# Designing a nanobody against a DUF6984 family protein

The surface this nanobody covers is mostly strands and loops, with exposed aromatic and aliphatic side chains alongside several acidic ones. It belongs to a DUF6984 family protein from Sphingobacterium daejeonense and may represent one domain of it. All structures and binding effects here are computed predictions, not experimental findings.

Target sequence: MENRNLNIQEVLFVESLLKDTVEWKKYILQLRTAKIIDLNVKYCLRFLLQEYNYNDIETFGSNMLQKQVIDLDSVPVLISLDLDRNGNLYELDVWKSDFSDISINIFDTKVVVVNRH

Starting nanobody: QVQLVESGGGLVQAGGSLRLSCAASGAIKYLKAMTWFRQAPGKEREFVAAVYIGDSLTTYLPSVKGRFTISRDNAKNTVYLQMSSLKPEDTAVYYCGGRPRAAVDTDINDLYWGQGTQVTVSS

Structure prediction before any mutation:
């Protein structure tokens, strides 16, 4: 299986998003034992959870949260954290709203992530 | 699989208006955004507008902001581009695009694309 471990910056970033959720303890445990299926897309993470030992569930269920970061050219970079059909961590999806290249390092701890309203 | 079909293109005089439509079908639950791009002869495909499914955020190319309006009819799974105050520079093939919720083990950089609809603005 061509999967990798999350690095520390990825873990810290996703945990910072999860702190705003009702079931954050559940998701943090999932995150800390998960591997990543490499999609070759910058900043995007597809989670492979430990409880999926048989590769059972890999389908989108729902969006849990939506955040943004403003890039250097003032264009929003959209961030969503999604759940699978079982309500478990599925994917971190990051894309720039005008589909241009992202200039900032999203996982930098100095980057301010805000709610989308 | 998502299928996108554009319609509403045509020939119009400068200063005129057109409304483009894009009907989506198939696995539309996998879409996070619907978008319009355009491509003039000899140029690369250019972002025009996007609407994000799940909230009301819209984004526009600066040169069309205030003249073009993107909207979505959730019941029909259709996105519209209302184009007003058209200029000869708006002449292009307009493509409807679908941004997936990230491809499942596939190349995520591939948007779903329609076949395009020609818009020609005469001076």
């Amino acid at each position: 299986m061509e999967n990798r471990n999350l690095n520390i910056q990825e873990v810290l970033f996703v945990e910072s998003l999860l702190k705003d959720t009702v079931e954050w303890k559940k998701y943090i445990l999932q995150l800390r034992t998960a591997k990543i299926i490499d999609l070759n897309v910058k900043y995007c993470l597809r989670f492979l959870l430990q409880e999926y030992n048989y590769n059972d569930i890999e389908t989108f269920g729902s969006n849990m949260l939506q955040k943004q970061v403003i890039d250097l050219d003032s264009v929003p970079v959209l961030i969503s954290l999604d759940l699978d059909r079982n309500g478990n961590l599925y994917e971190l999806d990051v894309w720039k709203s005008d589909f241009s290249d992202i200039s900032i390092n999203i996982f930098d701890t100095k980057v301010v992530v805000v709610n989308r309203h | 699989q998502v299928q996108l079909v554009e319609s509403g293109g045509g020939l119009v005089q400068a200063g005129g208006s057109l409304r483009l439509s894009c009907a989506a079908s198939g696995a539309i639950k996998y879409l996070k955004a619907m978008t319009w791009f355009r491509q003039a002869p000899g140029k690369e495909r250019e972002f025009v507008a996007a609407v994000y499914i799940g909230d009301s955020l819209t984004t526009y190319l600066p040169s069309v902001k205030g003249r073009f309006t993107i909207s979505r009819d959730n019941a029909k799974n259709t996105v519209y581009l209302q184009m007003s105050s058209l200029k000869p520079e708006d002449t292009a093939v307009y493509y409807c695009g679908g941004r997936p919720r990230a491809a499942v083990d596939t190349d995520i950089n591939d948007l779903y694309w329609g076949q395009g609809t020609q818009v020609t603005v005469s001076s």

Numbering runs sequentially along each chain, without an antibody scheme. Each candidate is made from the best design so far, called the template, and compared with it. Changes are always in the binder, and target residues are identified as such.

## Candidate 1

Y30, in CDR1, has no steady contact with the target. What happens to predicted affinity when Y30I is introduced?

Result: It holds steady, and the template stays. I30 also makes no lasting contact, which probably explains the tolerance, though binder K32 gains a salt bridge to target E91.

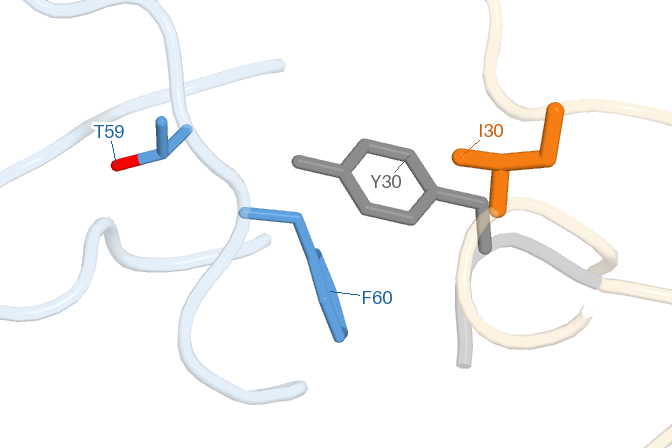
Y30I near target T59 and F60, with the old side chain gray, the new one orange and target residues blue. Each close-up shows one of several predicted models, with close polar atoms joined by dashes; the text counts only contacts that most of the models share.

## Candidate 2

I108, in CDR3, rests against target V41. What does I108L mean for target engagement?

Result: Probably weaker engagement, so the change is dropped. Leucine loses that contact and the binder shifts, parting its F47 from target F99 and its D55 from target R116. The two side chains are isomers, so branching seems to matter here.

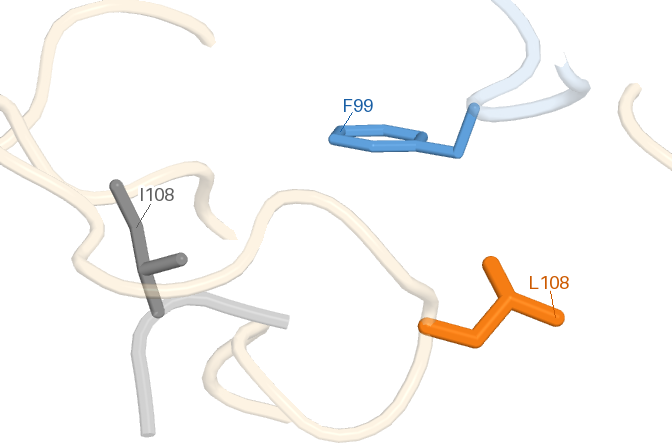
I108L and target F99, with the old binder laid onto the new pose.

## Candidate 3

K32, in CDR1, forms salt bridges with target D82 and D93 and a hydrogen bond with target S80. R101, in CDR3, lies against target F60. How does predicted affinity respond to K32T+R101D?

Result: It falls sharply, and the template stays. No reliable binding arrangement emerges. Removing two positive charges and adding a negative one probably suits this acidic patch poorly, though neither change is tested alone.

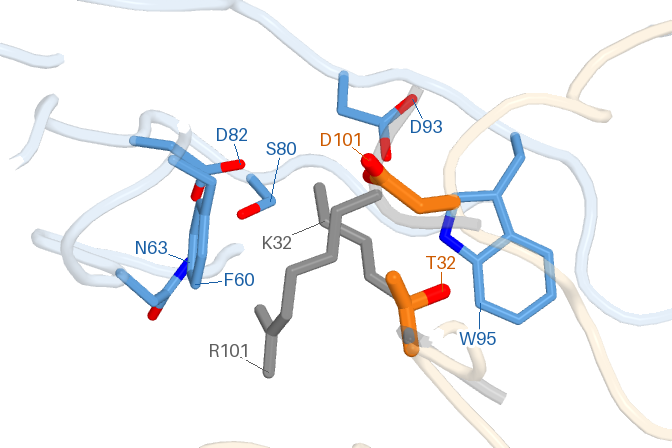
K32T+R101D with target F60, S80, D82, D93 and W95.

## Candidate 4

R99, in CDR3, pairs with target D93 and lies against target W95 and F99, while I108 meets target V41. Where does R99Y+I108L land relative to the template?

Result: Far below it in the prediction, with no dependable placement, and it is discarded. I108L alone does less harm, so R99Y probably adds to the damage. Tyrosine can stack against rings but cannot replace arginine's charge.

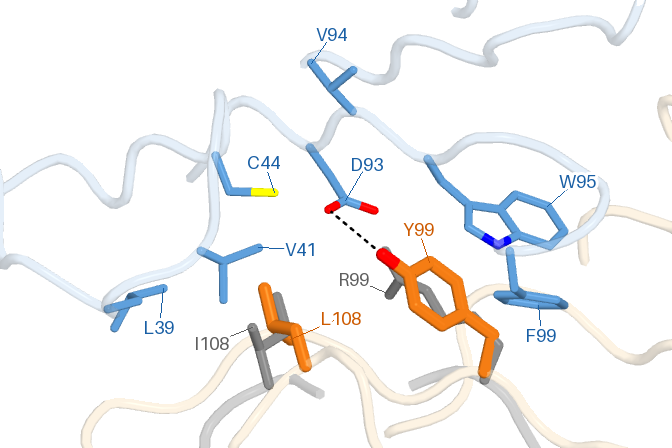
R99Y+I108L with target V41, D93, W95 and F99.

## Candidate 5

In CDR2, D55 forms a salt bridge with target R116, and L57 touches target L78. Does predicted binding survive D55T+L57R intact?

Result: No, it weakens greatly, and both changes are dropped. The binder's position becomes uncertain. The pair removes an acid and adds a base near a target arginine while giving up a hydrophobic contact, and either change could be responsible.

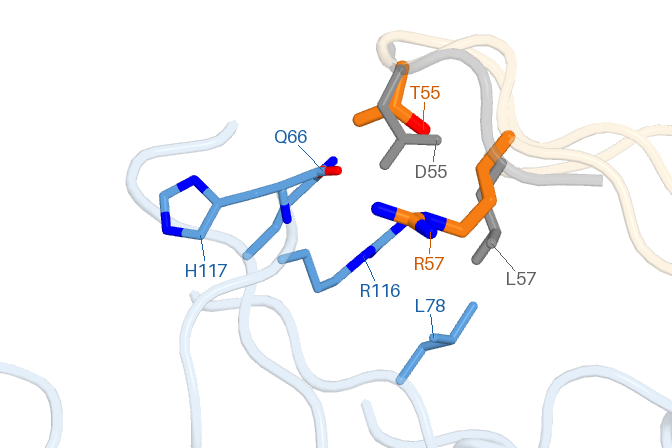
D55T+L57R laid onto the earlier pose, with target Q66, L78 and R116.

## Candidate 6

T59, in CDR2, contacts target S97 and D98, and R101 contacts target F60. Is T59N+R101D predicted to be beneficial, detrimental or neutral?

Result: Detrimental, so the template stays. The binder shifts, and N59 meets target P76 and L78 instead. D101 still reaches target F60 but sits near target E91, where like charges may repel. A pose persists here despite R101D, hinting that K32T contributes to candidate 3's larger loss.

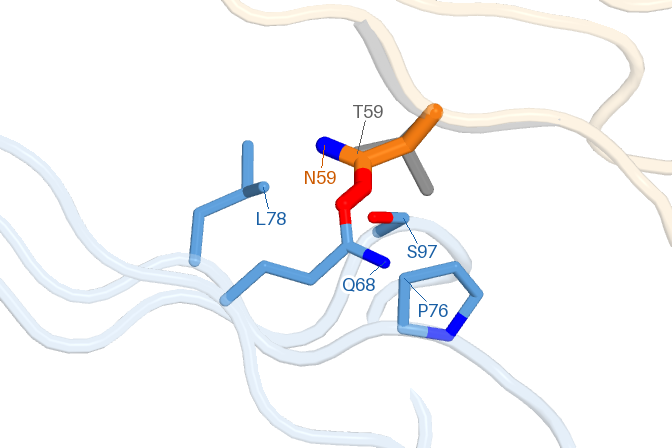
T59N with target P76, L78 and S97, the old binder laid onto the new pose.

## Candidate 7

R101 leans on the ring of target F60. What happens to predicted affinity with R101L alone?

Result: It falls, and the change is dropped. The complex is too uncertain for its contacts to explain why. Evidently a hydrophobic side chain is not enough at this position, even beside a phenylalanine.

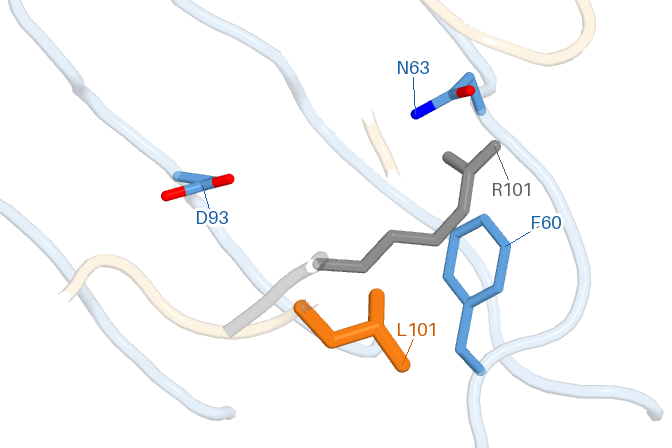
R101L with target F60, N63 and D93.

## Candidate 8

T35, in CDR1, is one of several binder residues surrounding target F99. What is the likely consequence of T35W for engagement?

Result: Probably much weaker engagement, and the template stays. The binder finds no convincing seat on the target. Tryptophan is far larger than threonine and plausibly fills the space that the target's ring needs.

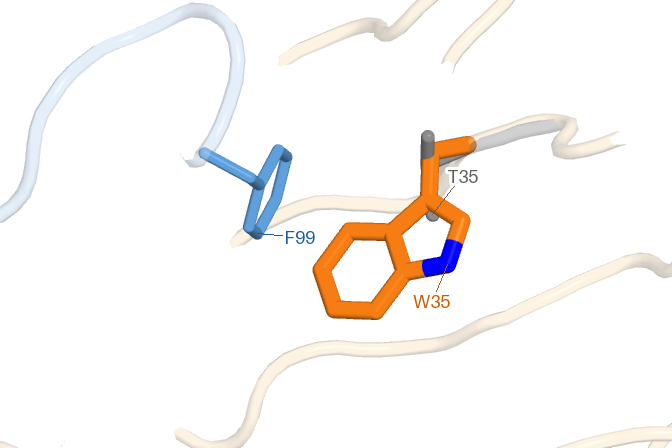
T35W laid onto the earlier pose, with target F99.

## Candidate 9

L57 sits against target L78. How does predicted affinity change with L57V?

Result: It falls, so leucine stays. V57 touches target R116 instead, and the binder shifts, losing contacts between its F47 and target F99 and between its T59 and target D98. Valine may be too short to maintain the original packing.

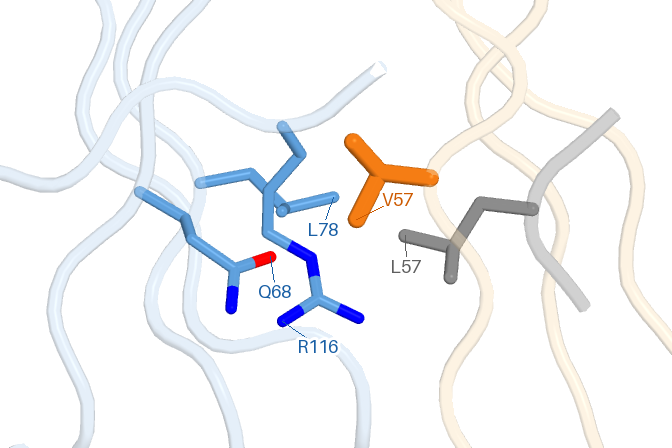
L57V with target Q68, L78 and R116.

## Candidate 10

Y30 has no steady partner, while A50, in CDR2, touches target F99. Where does Y30M+A50K land relative to the template?

Result: Far below it, with no trustworthy modelled complex, and it is discarded. Since position 30 tolerates isoleucine, A50K is the likelier cause, though it is not isolated. A long, charged lysine would probably crowd the hydrophobic space around target F99.

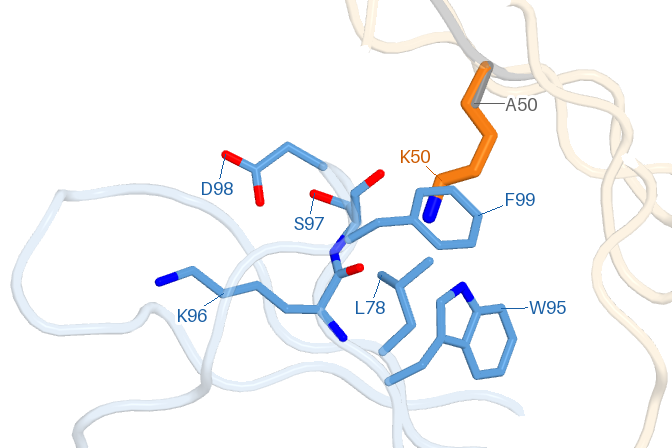
A50K laid onto the earlier pose, with target W95, S97, D98 and F99.

## Candidate 11

K29, in CDR1, makes no lasting target contact, and R101 rests on target F60. Does predicted binding survive K29R+R101P intact?

Result: Yes, and it improves, making this the new template. R29 grazes target F60, and P101 meets both target I57 and F60. Binder Y30 now reaches target F60 too, and the backbone of binder A102 hydrogen-bonds to target E91. Proline may hold CDR3 in a useful shape, as leucine would not, but the credit belongs to the pair.

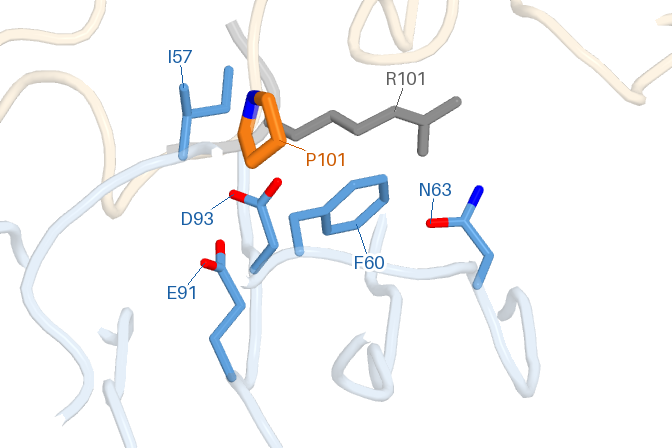
R101P with target I57, F60, E91 and D93.

## Candidate 12

Y30 now contacts target I57 and F60, and D55 forms a salt bridge with target R116. Which predicted label fits Y30I+D55N: beneficial, detrimental or neutral?

Result: Detrimental, and the template stays. I30 only brushes target F60, and N55 has no steady partner. The binder shifts, pulling its T35 and F47 away from target F99. The lost charge at 55 is a plausible cause, though the changes are not separated.

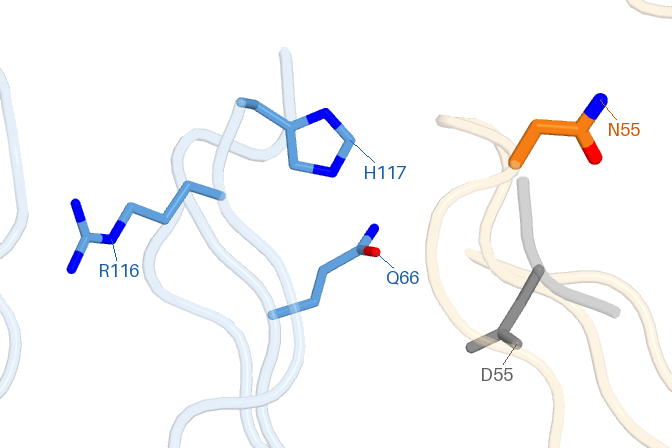
D55N with target Q66, R116 and H117.

## Candidate 13

Y52, in CDR2, contacts target L78 and S97 and hydrogen-bonds to the latter's backbone. What happens to predicted affinity with Y52V?

Result: It rises, and V52 is carried forward. Valine nestles against target L78 and W95. The tyrosine's hydrogen bond disappears, as do those from binder K32 to target S80 and binder A102 to target E91. A compact hydrophobic fit seems to outweigh these losses.

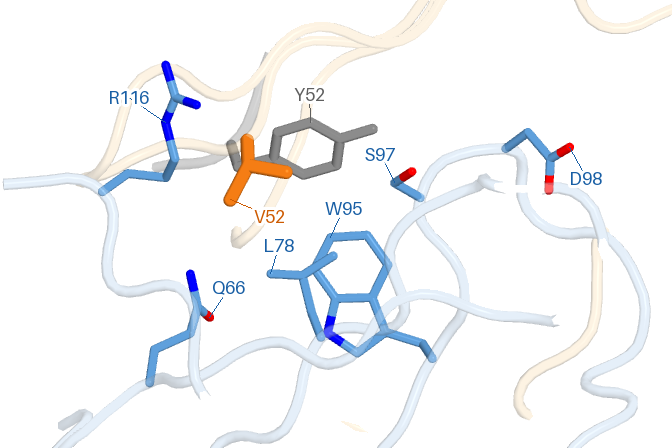
Y52V with target L78, W95 and S97.

## Candidate 14

Y30 lies against target F60, while V104, in CDR3, only skims target L39 and V41. What should Y30I+V104L do to engagement?

Result: Probably stronger engagement, and both changes join the template. I30 contacts target I57 and F60, and L104 also reaches target I57. Binder R29 gains a hydrogen bond to the backbone of target F60, K32 a salt bridge to target E91, and D55 a hydrogen bond to target Q66. Fuller hydrophobic coverage may explain the gain, but neither change is tested alone on this template.

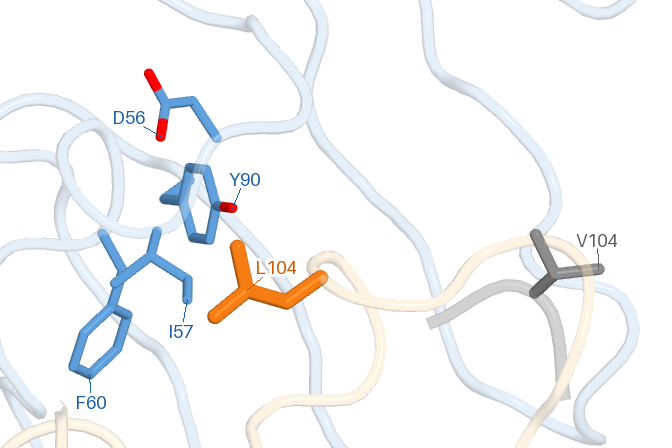
V104L with target I57, F60 and Y90, the old binder laid onto the new pose.

## Candidate 15

In CDR3, P101 rests on target F60, and N109 lightly touches target V41. How does P101D+N109L affect predicted affinity?

Result: It falls steeply, and the template stays. No credible docking arrangement remains. Aspartate would remove proline's constraint and bring negative charge toward the target's acids, echoing candidates 3 and 6, although N109L may contribute.

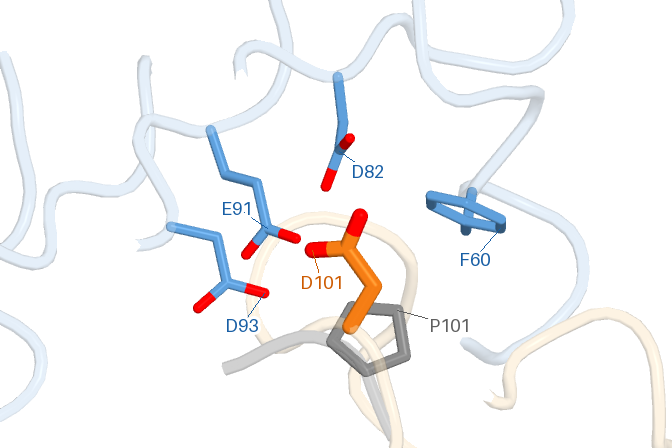
P101D laid onto the earlier pose, with target F60, D82, E91 and D93.

## Candidate 16

A27, in CDR1, touches target I57, and V52 contacts target L78 and W95. Where is A27K+V52L predicted to land relative to the template?

Result: Below it, so both changes are dropped. K27 forms a salt bridge with target E58, but L52 trades target W95 for Q66, and binder A50 loses target F99. Position 52 may prefer a small side chain, consistent with valine outperforming tyrosine, though A27K could share the blame.

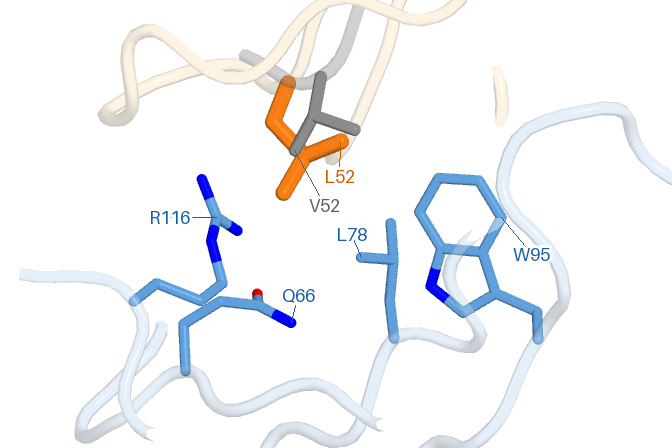
V52L with target Q66, L78 and W95.

## Candidate 17

L111, in CDR3, contacts target F99. Does predicted binding survive L111P intact?

Result: Yes, about intact, and the template keeps leucine. P111 makes no steady contact, and other interactions lapse, including binder A50 with target F99 and binder I30 with target I57. The contacts do not explain why these losses cost so little.

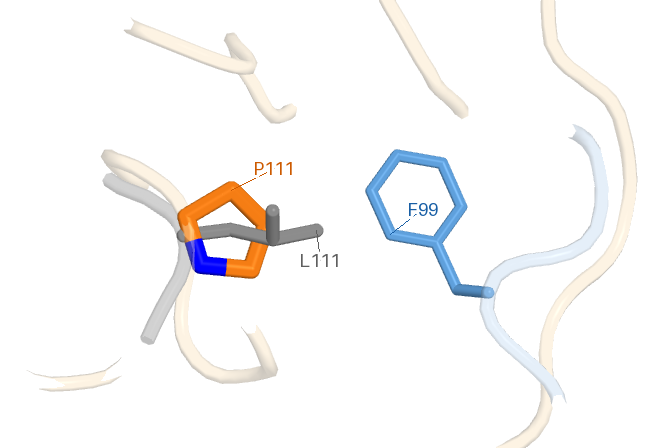
L111P with target F99.

## Candidate 18

L104 sits against target I57. Is L104M expected to be beneficial, detrimental or neutral?

Result: Neutral, so leucine stays. M104 touches target D56 and F60 as well as I57, without a predicted benefit. Either hydrophobic side chain appears adequate here.

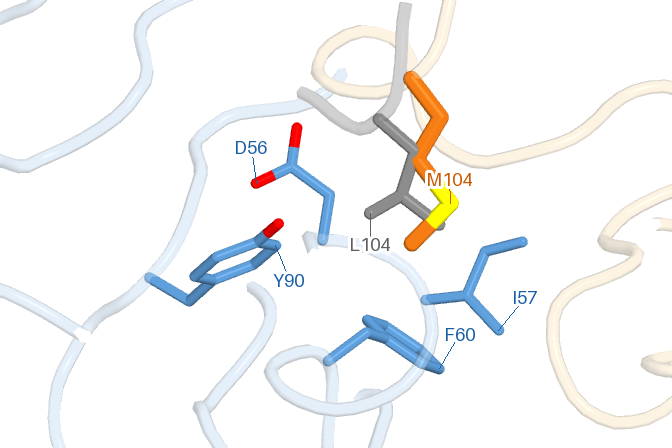
L104M with target D56, I57 and F60.

## The final design

The best design is candidate 14, carrying K29R+Y30I+Y52V+R101P+V104L. It is predicted to bind far better than the starting nanobody, and its interface is modelled with confidence.

Final sequence: QVQLVESGGGLVQAGGSLRLSCAASGAIRILKAMTWFRQAPGKEREFVAAVVIGDSLTTYLPSVKGRFTISRDNAKNTVYLQMSSLKPEDTAVYYCGGRPPAALDTDINDLYWGQGTQVTVSS

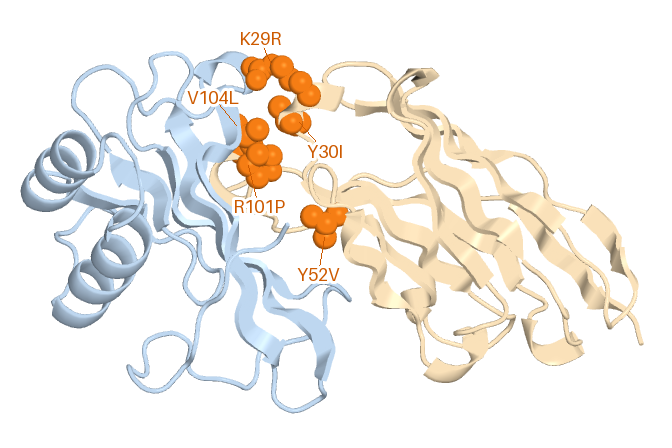
The whole final complex, with the target pale blue, the binder pale orange and side chains that differ from the start as orange spheres.

## What this target wants

The predictions favor a close-fitting pocket for target F99, lined by binder T35, F37, F47, A50, R99 and L111. Small side chains suit 35 and 50, while 111 is more forgiving. Next to this pocket, they favor compact valine at binder 52 against target L78 and W95, and leucine at binder 57 against target P76 and L78.

At the acidic patch, the models favor positive charge: binder K32 pairs with target D82, E91 and D93, and binder R99 with target D93. Around target I57 and F60, they favor the combination of binder I30, P101 and leucine or methionine at 104, with R29 bonding to the target's backbone and E58. Binder D55, T59 and I108 also appear worth keeping.

The predictions disfavor bulk in the pocket, an acid at binder 101 and loss of the basic residues at 32 and 99, though much of this evidence comes from paired changes. Even conservative swaps can shift the modelled pose, and an added contact does not guarantee better predicted binding.